The target is an SPX domain-containing protein from Endopterygota.

Target sequence: MKFAEHLSAHITPEWRKQYINYEEMKSLIYAAVEQIPCDDVDPDHLSRYFAKFDEQFFHYCDKELAKINTFYSEKLAEATRKSANLKSELSEVTNDPNSFPKKGILKNRNVSARKIQDLKLAFSEFYLSLILLQNYQNLNFTGFRKILKKHDKVVV

Starting binder, the first working design: MDDDEFKELIEQRKKRIDIMEEFAEYLEQFLEVQSKHGDDGSAIEWLKLLIKAIKADIKISKKQIDDEEDDDD

Predicted complex (target, then binder):
Amino acid sequence: MKFAEHLSAHITPEWRKQYINYEEMKSLIYAAVEQIPCDDVDPDHLSRYFAKFDEQFFHYCDKELAKINTFYSEKLAEATRKSANLKSELSEVTNDPNSFPKKGILKNRNVSARKIQDLKLAFSEFYLSLILLQNYQNLNFTGFRKILKKHDKVVV
Amino acid sequence: MDDDEFKELIEQRKKRIDIMEEFAEYLEQFLEVQSKHGDDGSAIEWLKLLIKAIKADIKISKKQIDDEEDDDD
């Protein structure tokens, strides 16, 4: 399966615009290949051509990487806040890890049943969000590796 | 391409691991409390599975970082 198809099939749809723009990077490389000078015997012209292309291409790569890192940082901040909230809610359910069972009968019975069910859902949703964030980064990182490999085949 | 941005990407992976380690830690504390109460066994088993998944994720994530740092050979 081509990476572009894999990426399209596995992105988190709500974050579509935040992923590496792999097709645009690929288009930059293909356009550079199509415009390679067919000059007589000036090897310095070809070298200057690729140096200029590299400046443009890596500028685009840096902008894409900055976009991706900014988005990831925002999601990490959200995850940190969510984790602190869940930790706090868990502390309310469990006042002292060593104080049950005899005295906890009065304190945790009904709260335990409903609150634990709500917490189980929240824990699952939180872990899913961390999985989605890992998938986001892995897809983007793989995309950069593949596009840089494609670039090296053309320029070197 | 900007090497500082690649270093940031690796640091962000480490920050996610830190969040995961904290998550597993307080879930383990909760599991200990729930186990002492002898409560619903299915809820305890579900919690054990979640903690196991989180720890496996941490292990894989750390190996991924180690592999990337060792690719200079």

Every structure and every change in binding described here was computed, not measured.

Q: Is the mutant Ile19Gln, Phe23Trp, Lys36Arg, Glu68Asp deleterious to binding of the target?

A: Yes, strongly deleterious by prediction, so the working design stays as it is. In that design, Ile19 and Phe23 sit mid-way along the binder's first helix. Ile19 lies against the target's Phe126 and Leu130, and Phe23 against its Phe123, Phe126 and Tyr127. Lys36, near the helix's end, has no steady partner, while Glu68, late in the second helix, rests on the target's Phe141. In the mutant, the model cannot place any of the four new residues dependably, so no new contacts can be read. One plausible reason is that glutamine puts a polar group where Ile19 had met greasy side chains, but four swaps came together and none can be singled out.

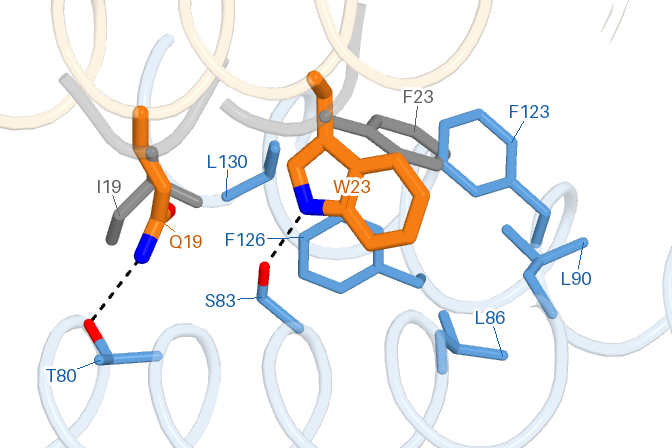
The Ile19Gln and Phe23Trp swaps, with the old side chains in gray, the new ones in orange and target residues including Phe123, Phe126 and Leu130 in blue. Each close-up shows one of several predicted models, with close polar atoms joined by dashes; only those that persist from model to model count as bonds in the text.

Q: Evaluate Phe6Leu with Ile19Arg: better binder, worse binder, or equivalent?

A: Worse binder, and by a large predicted margin; the working design stands. Phe6, near the start of the first helix, packs on the target's Leu65 and Phe141. Leucine there loses Leu65 and only grazes Phe141. At position 19, arginine keeps Leu130 and reaches the target's Ala79 and Thr80, but gives up Phe126. Glu5 of the binder also loses its hydrogen bonds to the target's Asn69. The likely trouble is a smaller side chain at one greasy contact and a charged one at another, though the pair does not show which matters more.

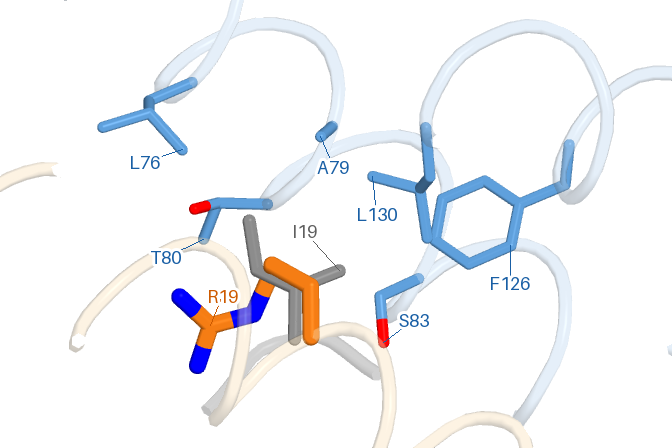
The Ile19Arg swap beside the target's Ala79, Thr80, Phe126 and Leu130.

Q: After Met1Ile and Gln64Tyr, how well does this binder bind?

A: Probably about as well as before, so neither swap is carried forward. Met1, in the loop ahead of the first helix, packs on the target's Phe58, Cys61, Phe144 and Leu148; isoleucine only brushes the last two. Gln64, in the second helix, hydrogen-bonds to the target's Asn138, and tyrosine finds no steady partner. Contacts are lost at both positions without a predicted cost, which suggests that neither is critical here. The contacts alone do not explain why the balance holds.

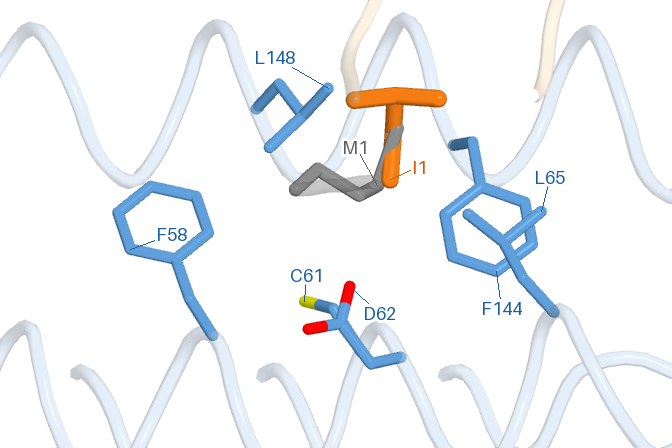
The Met1Ile swap beside the target's Phe58, Cys61, Phe144 and Leu148.

Q: Would the Arg13Phe, Met20Tyr variant be a stronger or a weaker candidate for binding the target?

A: Weaker, it seems, and much weaker by prediction; the working design is kept. Arg13, on the first helix, hydrogen-bonds to the target's Gln137 and packs on Gln137 and Phe141. Phenylalanine keeps only the packing on Gln137. Met20, two turns further along, packs on the target's Tyr127 and Leu130; tyrosine loses Tyr127 but hydrogen-bonds to Gln134 and to the backbone of Leu130. Phenylalanine cannot replace arginine's hydrogen bond, which may be part of the cost, but the two swaps are not separated.

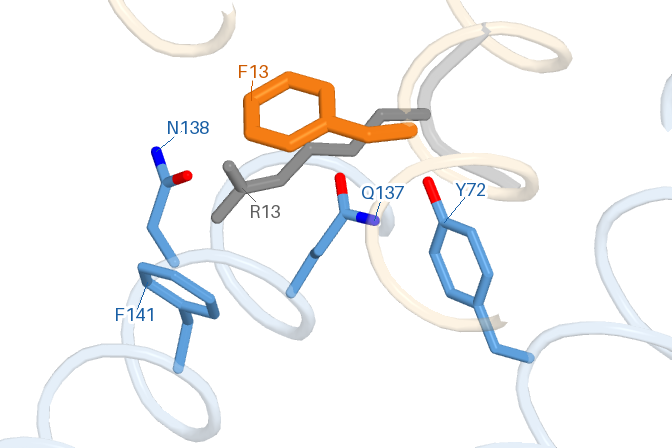
The Arg13Phe swap beside the target's Tyr72, Gln137, Asn138 and Phe141.

Q: Is the mutant Glu5Lys, Met20Gly, Leu27Val, Gln34Glu deleterious to binding of the target?

A: No, it is predicted to be neutral, and the working design does not change. Glu5, early in the first helix, packs on the target's Leu65 and hydrogen-bonds to Asn69 through both its backbone and its side chain. Lysine keeps the backbone bond and the packing, adds Ala66, and loses the side-chain bond. Glycine at 20 leaves only a faint touch on the target's Leu130. Valine at 27 still packs on Phe123, and position 34, near the helix's end, makes only marginal contact either way. Lysine's positive charge may suit the nearby Asp62 of the target, which could help offset the losses.

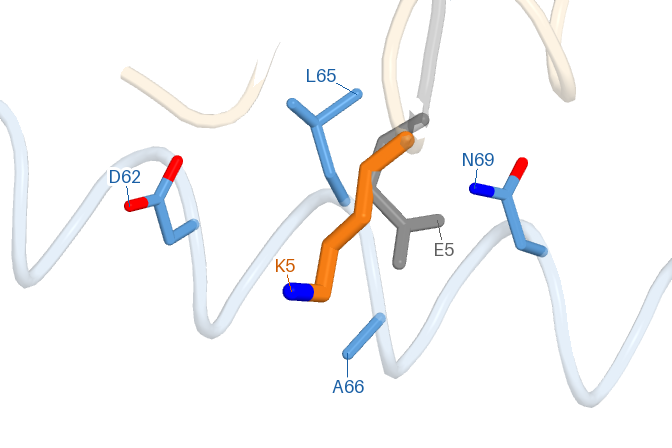
The Glu5Lys swap beside the target's Asp62, Leu65, Ala66 and Asn69.

Q: Evaluate Met1Ile with Tyr26Gln: better binder, worse binder, or equivalent?

A: Worse binder, by prediction, so the working design remains. This time Ile1 packs well, on the target's Phe58, Cys61, Leu65 and Leu148. Tyr26, in the second half of the first helix, hydrogen-bonds to the target's Ser83 and packs on Lys87 and Leu90. Glutamine keeps a bond to Ser83 and the contact with Lys87, but loses Leu90. A polar, non-aromatic side chain probably suits greasy Leu90 less well. Glu5's hydrogen bonds to Asn69 also vanish, so the blame may be shared.

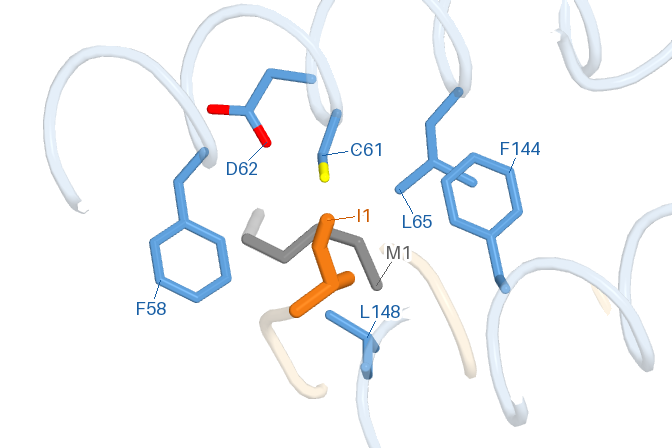
The Met1Ile swap beside the target's Phe58, Cys61, Leu65 and Leu148.

Q: After Leu9Asn, Gln12Ile, Arg16Leu and Tyr26Gln, how well does this binder bind?

A: Probably about as well as before; the working design is retained. All four positions lie on the first helix. Asn9 trades Leu9's packing on the target's Gln137 and Phe141 for hydrogen bonds to Asn69 and Gln137. Ile12 loses a hydrogen bond to the backbone of Asn69 but packs on Asn69 and Tyr72. Leu16 leaves Leu130 and Gln134 for Tyr72 and Leu76. Gln26 now packs on Lys87 and Leu90, without the bonds to Ser83. Polar and greasy contacts seem to be exchanged at roughly even value, and this result leaves the effect of Tyr26Gln unsettled.

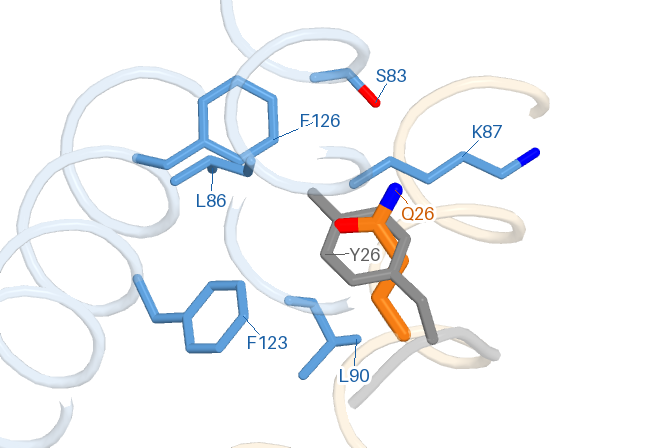
The Tyr26Gln swap beside the target's Ser83, Lys87, Leu90 and Phe123.

Q: Would the Phe30Trp, Trp46Thr variant be a stronger or a weaker candidate for binding the target?

A: Weaker, it seems, on the computed ranking, and the working design holds. Phe30, late in the first helix, packs on the target's Leu90. Tryptophan keeps that and adds Ile116, Lys120 and Phe123. Trp46, at the start of the second helix, packs on the target's Lys120 and Phe123, while threonine there has no steady contact. Losing a large aromatic at 46 may outweigh the gain at 30, though the pair alone cannot prove it.

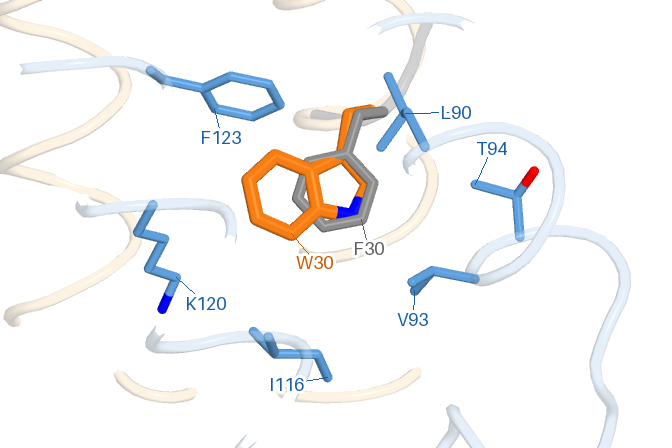
The Phe30Trp swap beside the target's Leu90, Ile116, Lys120 and Phe123.

Q: Is the mutant Met1Gly, Arg13Lys, Tyr26Leu, Ile54Leu deleterious to binding of the target?

A: No, it is neutral by prediction, and the working design is unchanged. Gly1 has no steady contact. Lys13 still packs on the target's Gln137 and now hydrogen-bonds to Asn138 instead. Leu26 gives up the bonds to Ser83 but packs on Leu86, Lys87, Leu90 and Phe123. Leu54, in the second helix, stays against Tyr127 as isoleucine did. Leucine's greasy contacts may make up for tyrosine's lost hydrogen bonds.

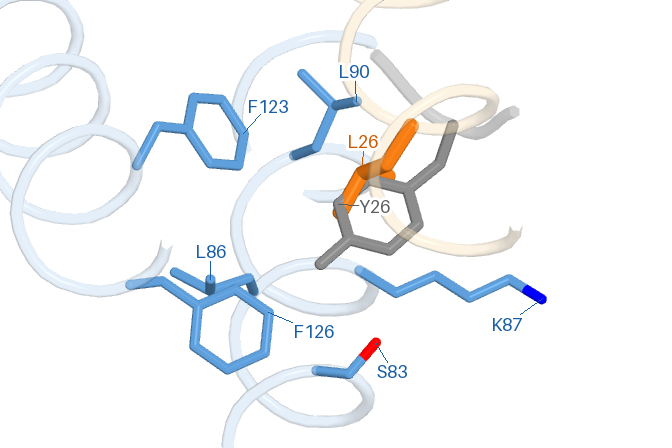
The Tyr26Leu swap beside the target's Leu86, Lys87, Leu90 and Phe123.

Q: Evaluate Glu8Ala with Glu68Asp: better binder, worse binder, or equivalent?

A: Equivalent, by prediction, so the working design stays. Glu8, on the first helix, packs on the target's Asn69, and alanine scarcely reaches it. Glu68 packs on Phe141, and the shorter aspartate only skims it. Both contacts shrink at little predicted cost, perhaps because neither contributed much.

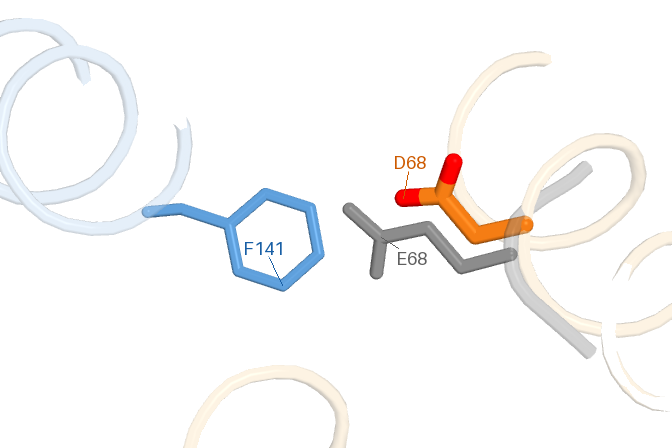
The Glu68Asp swap beside the target's Phe141.

Q: After Leu9Ala and Phe23Tyr, how well does this binder bind?

A: Probably less well than before, and the working design is kept. Ala9 retains its backbone hydrogen bond to the target's Gln137 and the packing on Phe141, but no longer packs on Gln137. Tyr23 still packs on Phe123 and Phe126 and hydrogen-bonds to the backbone of Phe123, but loses Tyr127. Tyrosine's added polar group may fit poorly among these aromatics, while alanine is simply smaller than leucine; either could contribute.

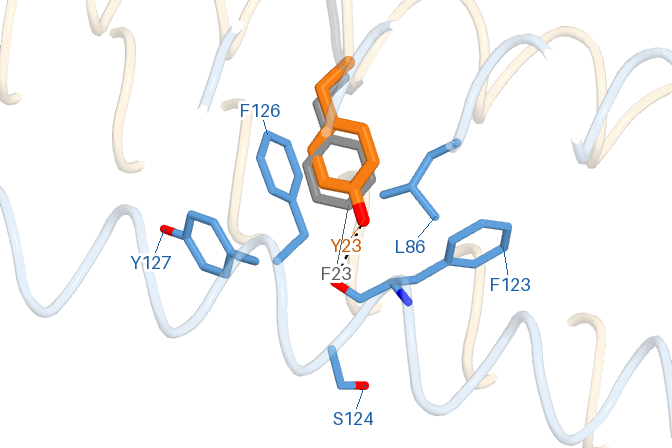
The Phe23Tyr swap beside the target's Phe123, Phe126 and Tyr127.

Q: Would the Glu8Leu, Tyr26Glu, Lys36Ala, His37Trp variant be a stronger or a weaker candidate for binding the target?

A: Weaker, it seems, on the computed ranking; the working design stands. Leu8 still packs on the target's Asn69, and position 36 has no steady contact before or after. Trp37, at the end of the first helix, keeps His37's contact with Phe100 and adds Pro101 and Lys102. Glu26 packs only on Lys87, losing Ser83 and Leu90. A charged side chain is probably a poor match for Leu90, though the other swaps may also weigh in.

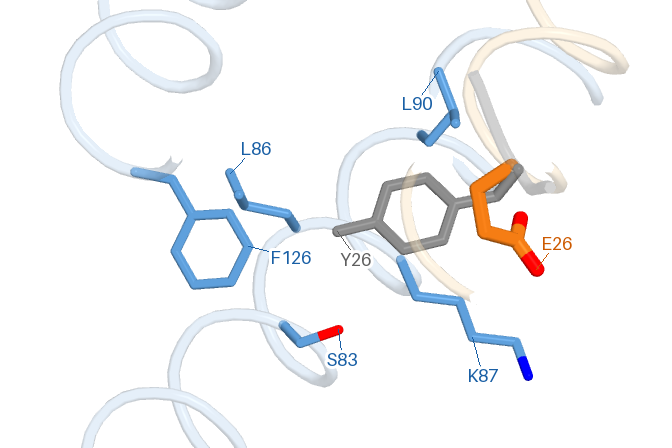
The Tyr26Glu swap beside the target's Ser83, Lys87 and Leu90.

Q: Is the mutant Glu22Gln, His37Asn deleterious to binding of the target?

A: Yes, deleterious by prediction, and the working design is not replaced. Glu22, mid-helix, forms a salt bridge with the target's Lys87; neutral glutamine cannot, and only grazes Ser83. Asn37 loses the packing on Phe100. The missing charge pair and the missing aromatic ring are both reasonable suspects, and the mutant does not separate them.

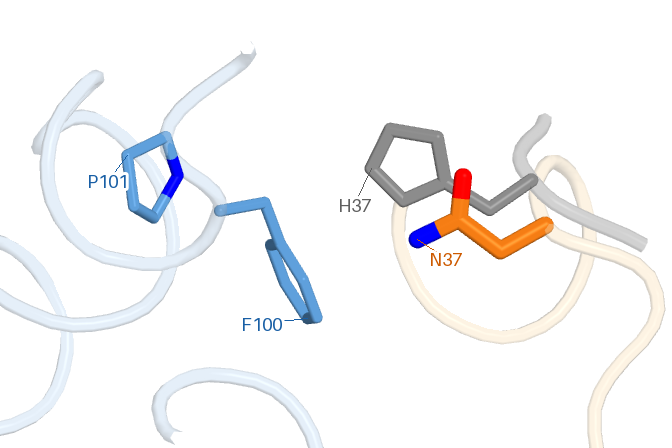
The His37Asn swap beside the target's Phe100 and Pro101.

Q: Evaluate Met1Gly, Gln12Leu, Arg13Lys and His37Tyr together: better binder, worse binder, or equivalent?

A: Equivalent, as predicted, so the working design carries on. Gly1 again has no steady contact. Leu12 gives up a hydrogen bond to the backbone of Asn69 and packs on the target's Asn69, Tyr72, Ser73 and Leu76. Lys13 keeps its packing on Gln137 but not the hydrogen bond. Tyr37 stays on Phe100, as one aromatic replacing another might. Leu12's wider packing may pay for what is lost elsewhere.

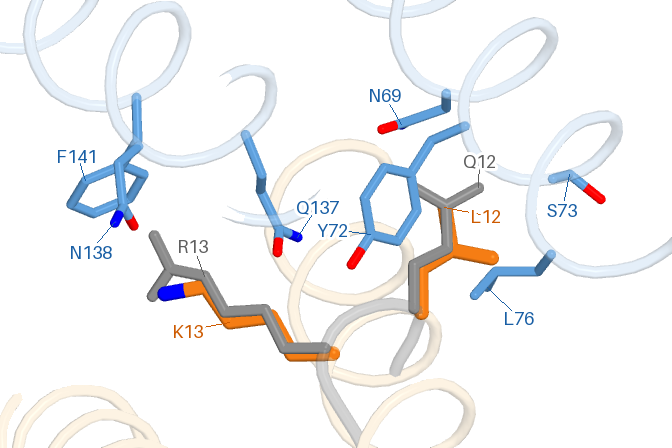
The Gln12Leu and Arg13Lys swaps beside the target's Asn69, Tyr72, Leu76 and Gln137.

Q: After Glu5Asp and Phe30Trp, how well does this binder bind?

A: Probably better than before, and this mutant becomes the working design. Asp5 still packs on the target's Leu65, but loses the hydrogen bonds to Asn69 and sits close to Asp62, a like charge. Trp30 packs on Leu90, Leu119 and Phe123, where Phe30 had met only Leu90, and the binder's Tyr26 now reaches Phe123 too. The larger aromatic surface at 30 is the likelier source of the gain, though Glu5Asp came with it. Here Trp46 is still in place.

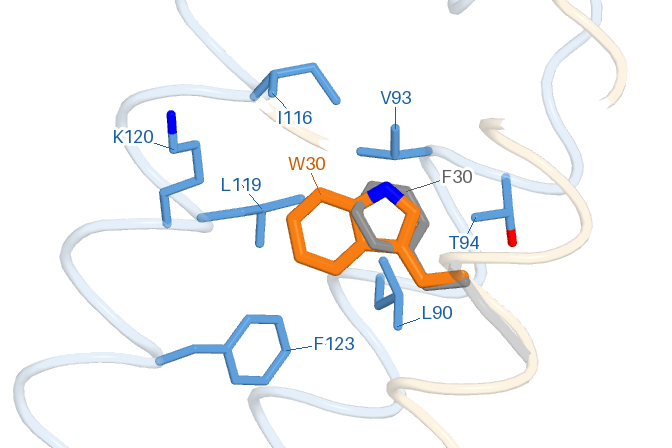
The Phe30Trp swap beside the target's Leu90, Leu119 and Phe123.

Q: Would adding Tyr26Leu and Val33Tyr give a stronger or a weaker candidate for binding the target?

A: Neither; it seems equivalent by prediction, so the working design, with Asp5 and Trp30, is kept. Leu26 drops the hydrogen bond to the target's Ser83, holds Lys87 and Phe123, and gains Leu90. Tyr33, near the end of the first helix, keeps Thr94 but loses Phe100. The salt bridge between the binder's Glu22 and the target's Lys87 also disappears. Leucine's added greasy contact may offset the polar ones lost.

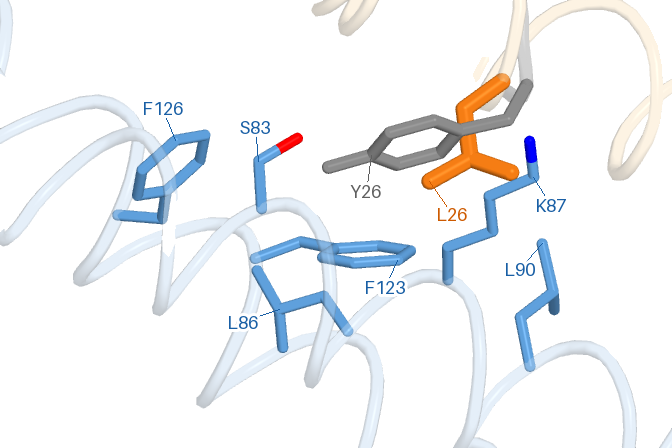
The Tyr26Leu swap beside the target's Ser83, Lys87, Leu90 and Phe123.

Q: Is the mutant Phe6Met, Arg16Ser, Tyr26Leu, Glu68Gln deleterious to binding of the target?

A: No; it is predicted to be advantageous, and it becomes the working design. Met6 packs on the target's Leu65, Phe141 and Phe144, where Phe6 had met only Phe141. Ser16 swaps contacts with Leu130 for a hydrogen bond to Tyr72, and keeps one to Gln134. Leu26 packs on Leu86, Lys87, Leu90 and Phe123. Gln68 stays on Phe141 and adds hydrogen bonds to Gln137 and Asn138. Neutral glutamine may suit these polar neighbors, but the gain belongs to the four swaps as a group.

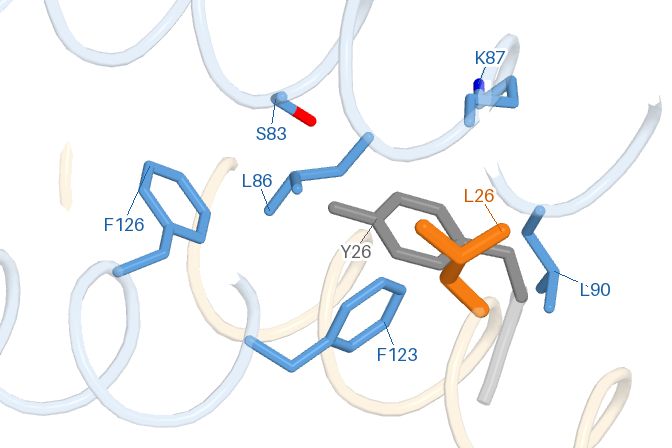
The Tyr26Leu swap beside the target's Leu86, Lys87, Leu90 and Phe123.

This last mutant is the overall best, predicted to bind far better than the starting design. It carries Glu5Asp, Phe6Met, Arg16Ser, Tyr26Leu, Phe30Trp and Glu68Gln.

Final binder sequence: MDDDDMKELIEQRKKSIDIMEEFAELLEQWLEVQSKHGDDGSAIEWLKLLIKAIKADIKISKKQIDDQEDDDD

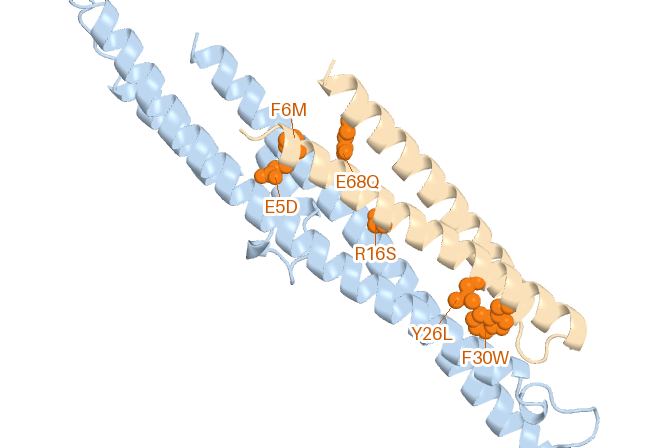
The whole final complex, with the target in pale blue, the binder in pale orange and the side chains that differ from the start as orange spheres.

What does this target want from a binder? The predictions favor a first helix with a greasy face. Position 23 looks best as phenylalanine, set among the target's Phe123, Phe126 and Tyr127, since tryptophan and tyrosine both appear in weaker mutants. Position 19 favors a greasy side chain, as glutamine and arginine each come with large losses. Position 30 favors tryptophan, provided Trp46 stays to share Phe123 and Lys120. Position 26 accepts leucine repeatedly, while glutamate is best avoided and glutamine gives mixed results. Position 6 suits methionine better than leucine, on the evidence of grouped swaps.

Around this core, the needs are looser. Position 13 favors a positive, hydrogen-bonding side chain near Gln137; lysine is tolerated, and phenylalanine is a risk. Position 12 takes glutamine, isoleucine or leucine. Position 37 favors a ring against Phe100, with histidine or tyrosine safer than asparagine; the tryptophan result is clouded by its companions. Position 68 may favor glutamine, and Glu22 is worth keeping opposite Lys87, though losing that salt bridge is not always costly. Position 1 tolerates even glycine. Because almost every swap was tried in company, these remain leanings rather than rules.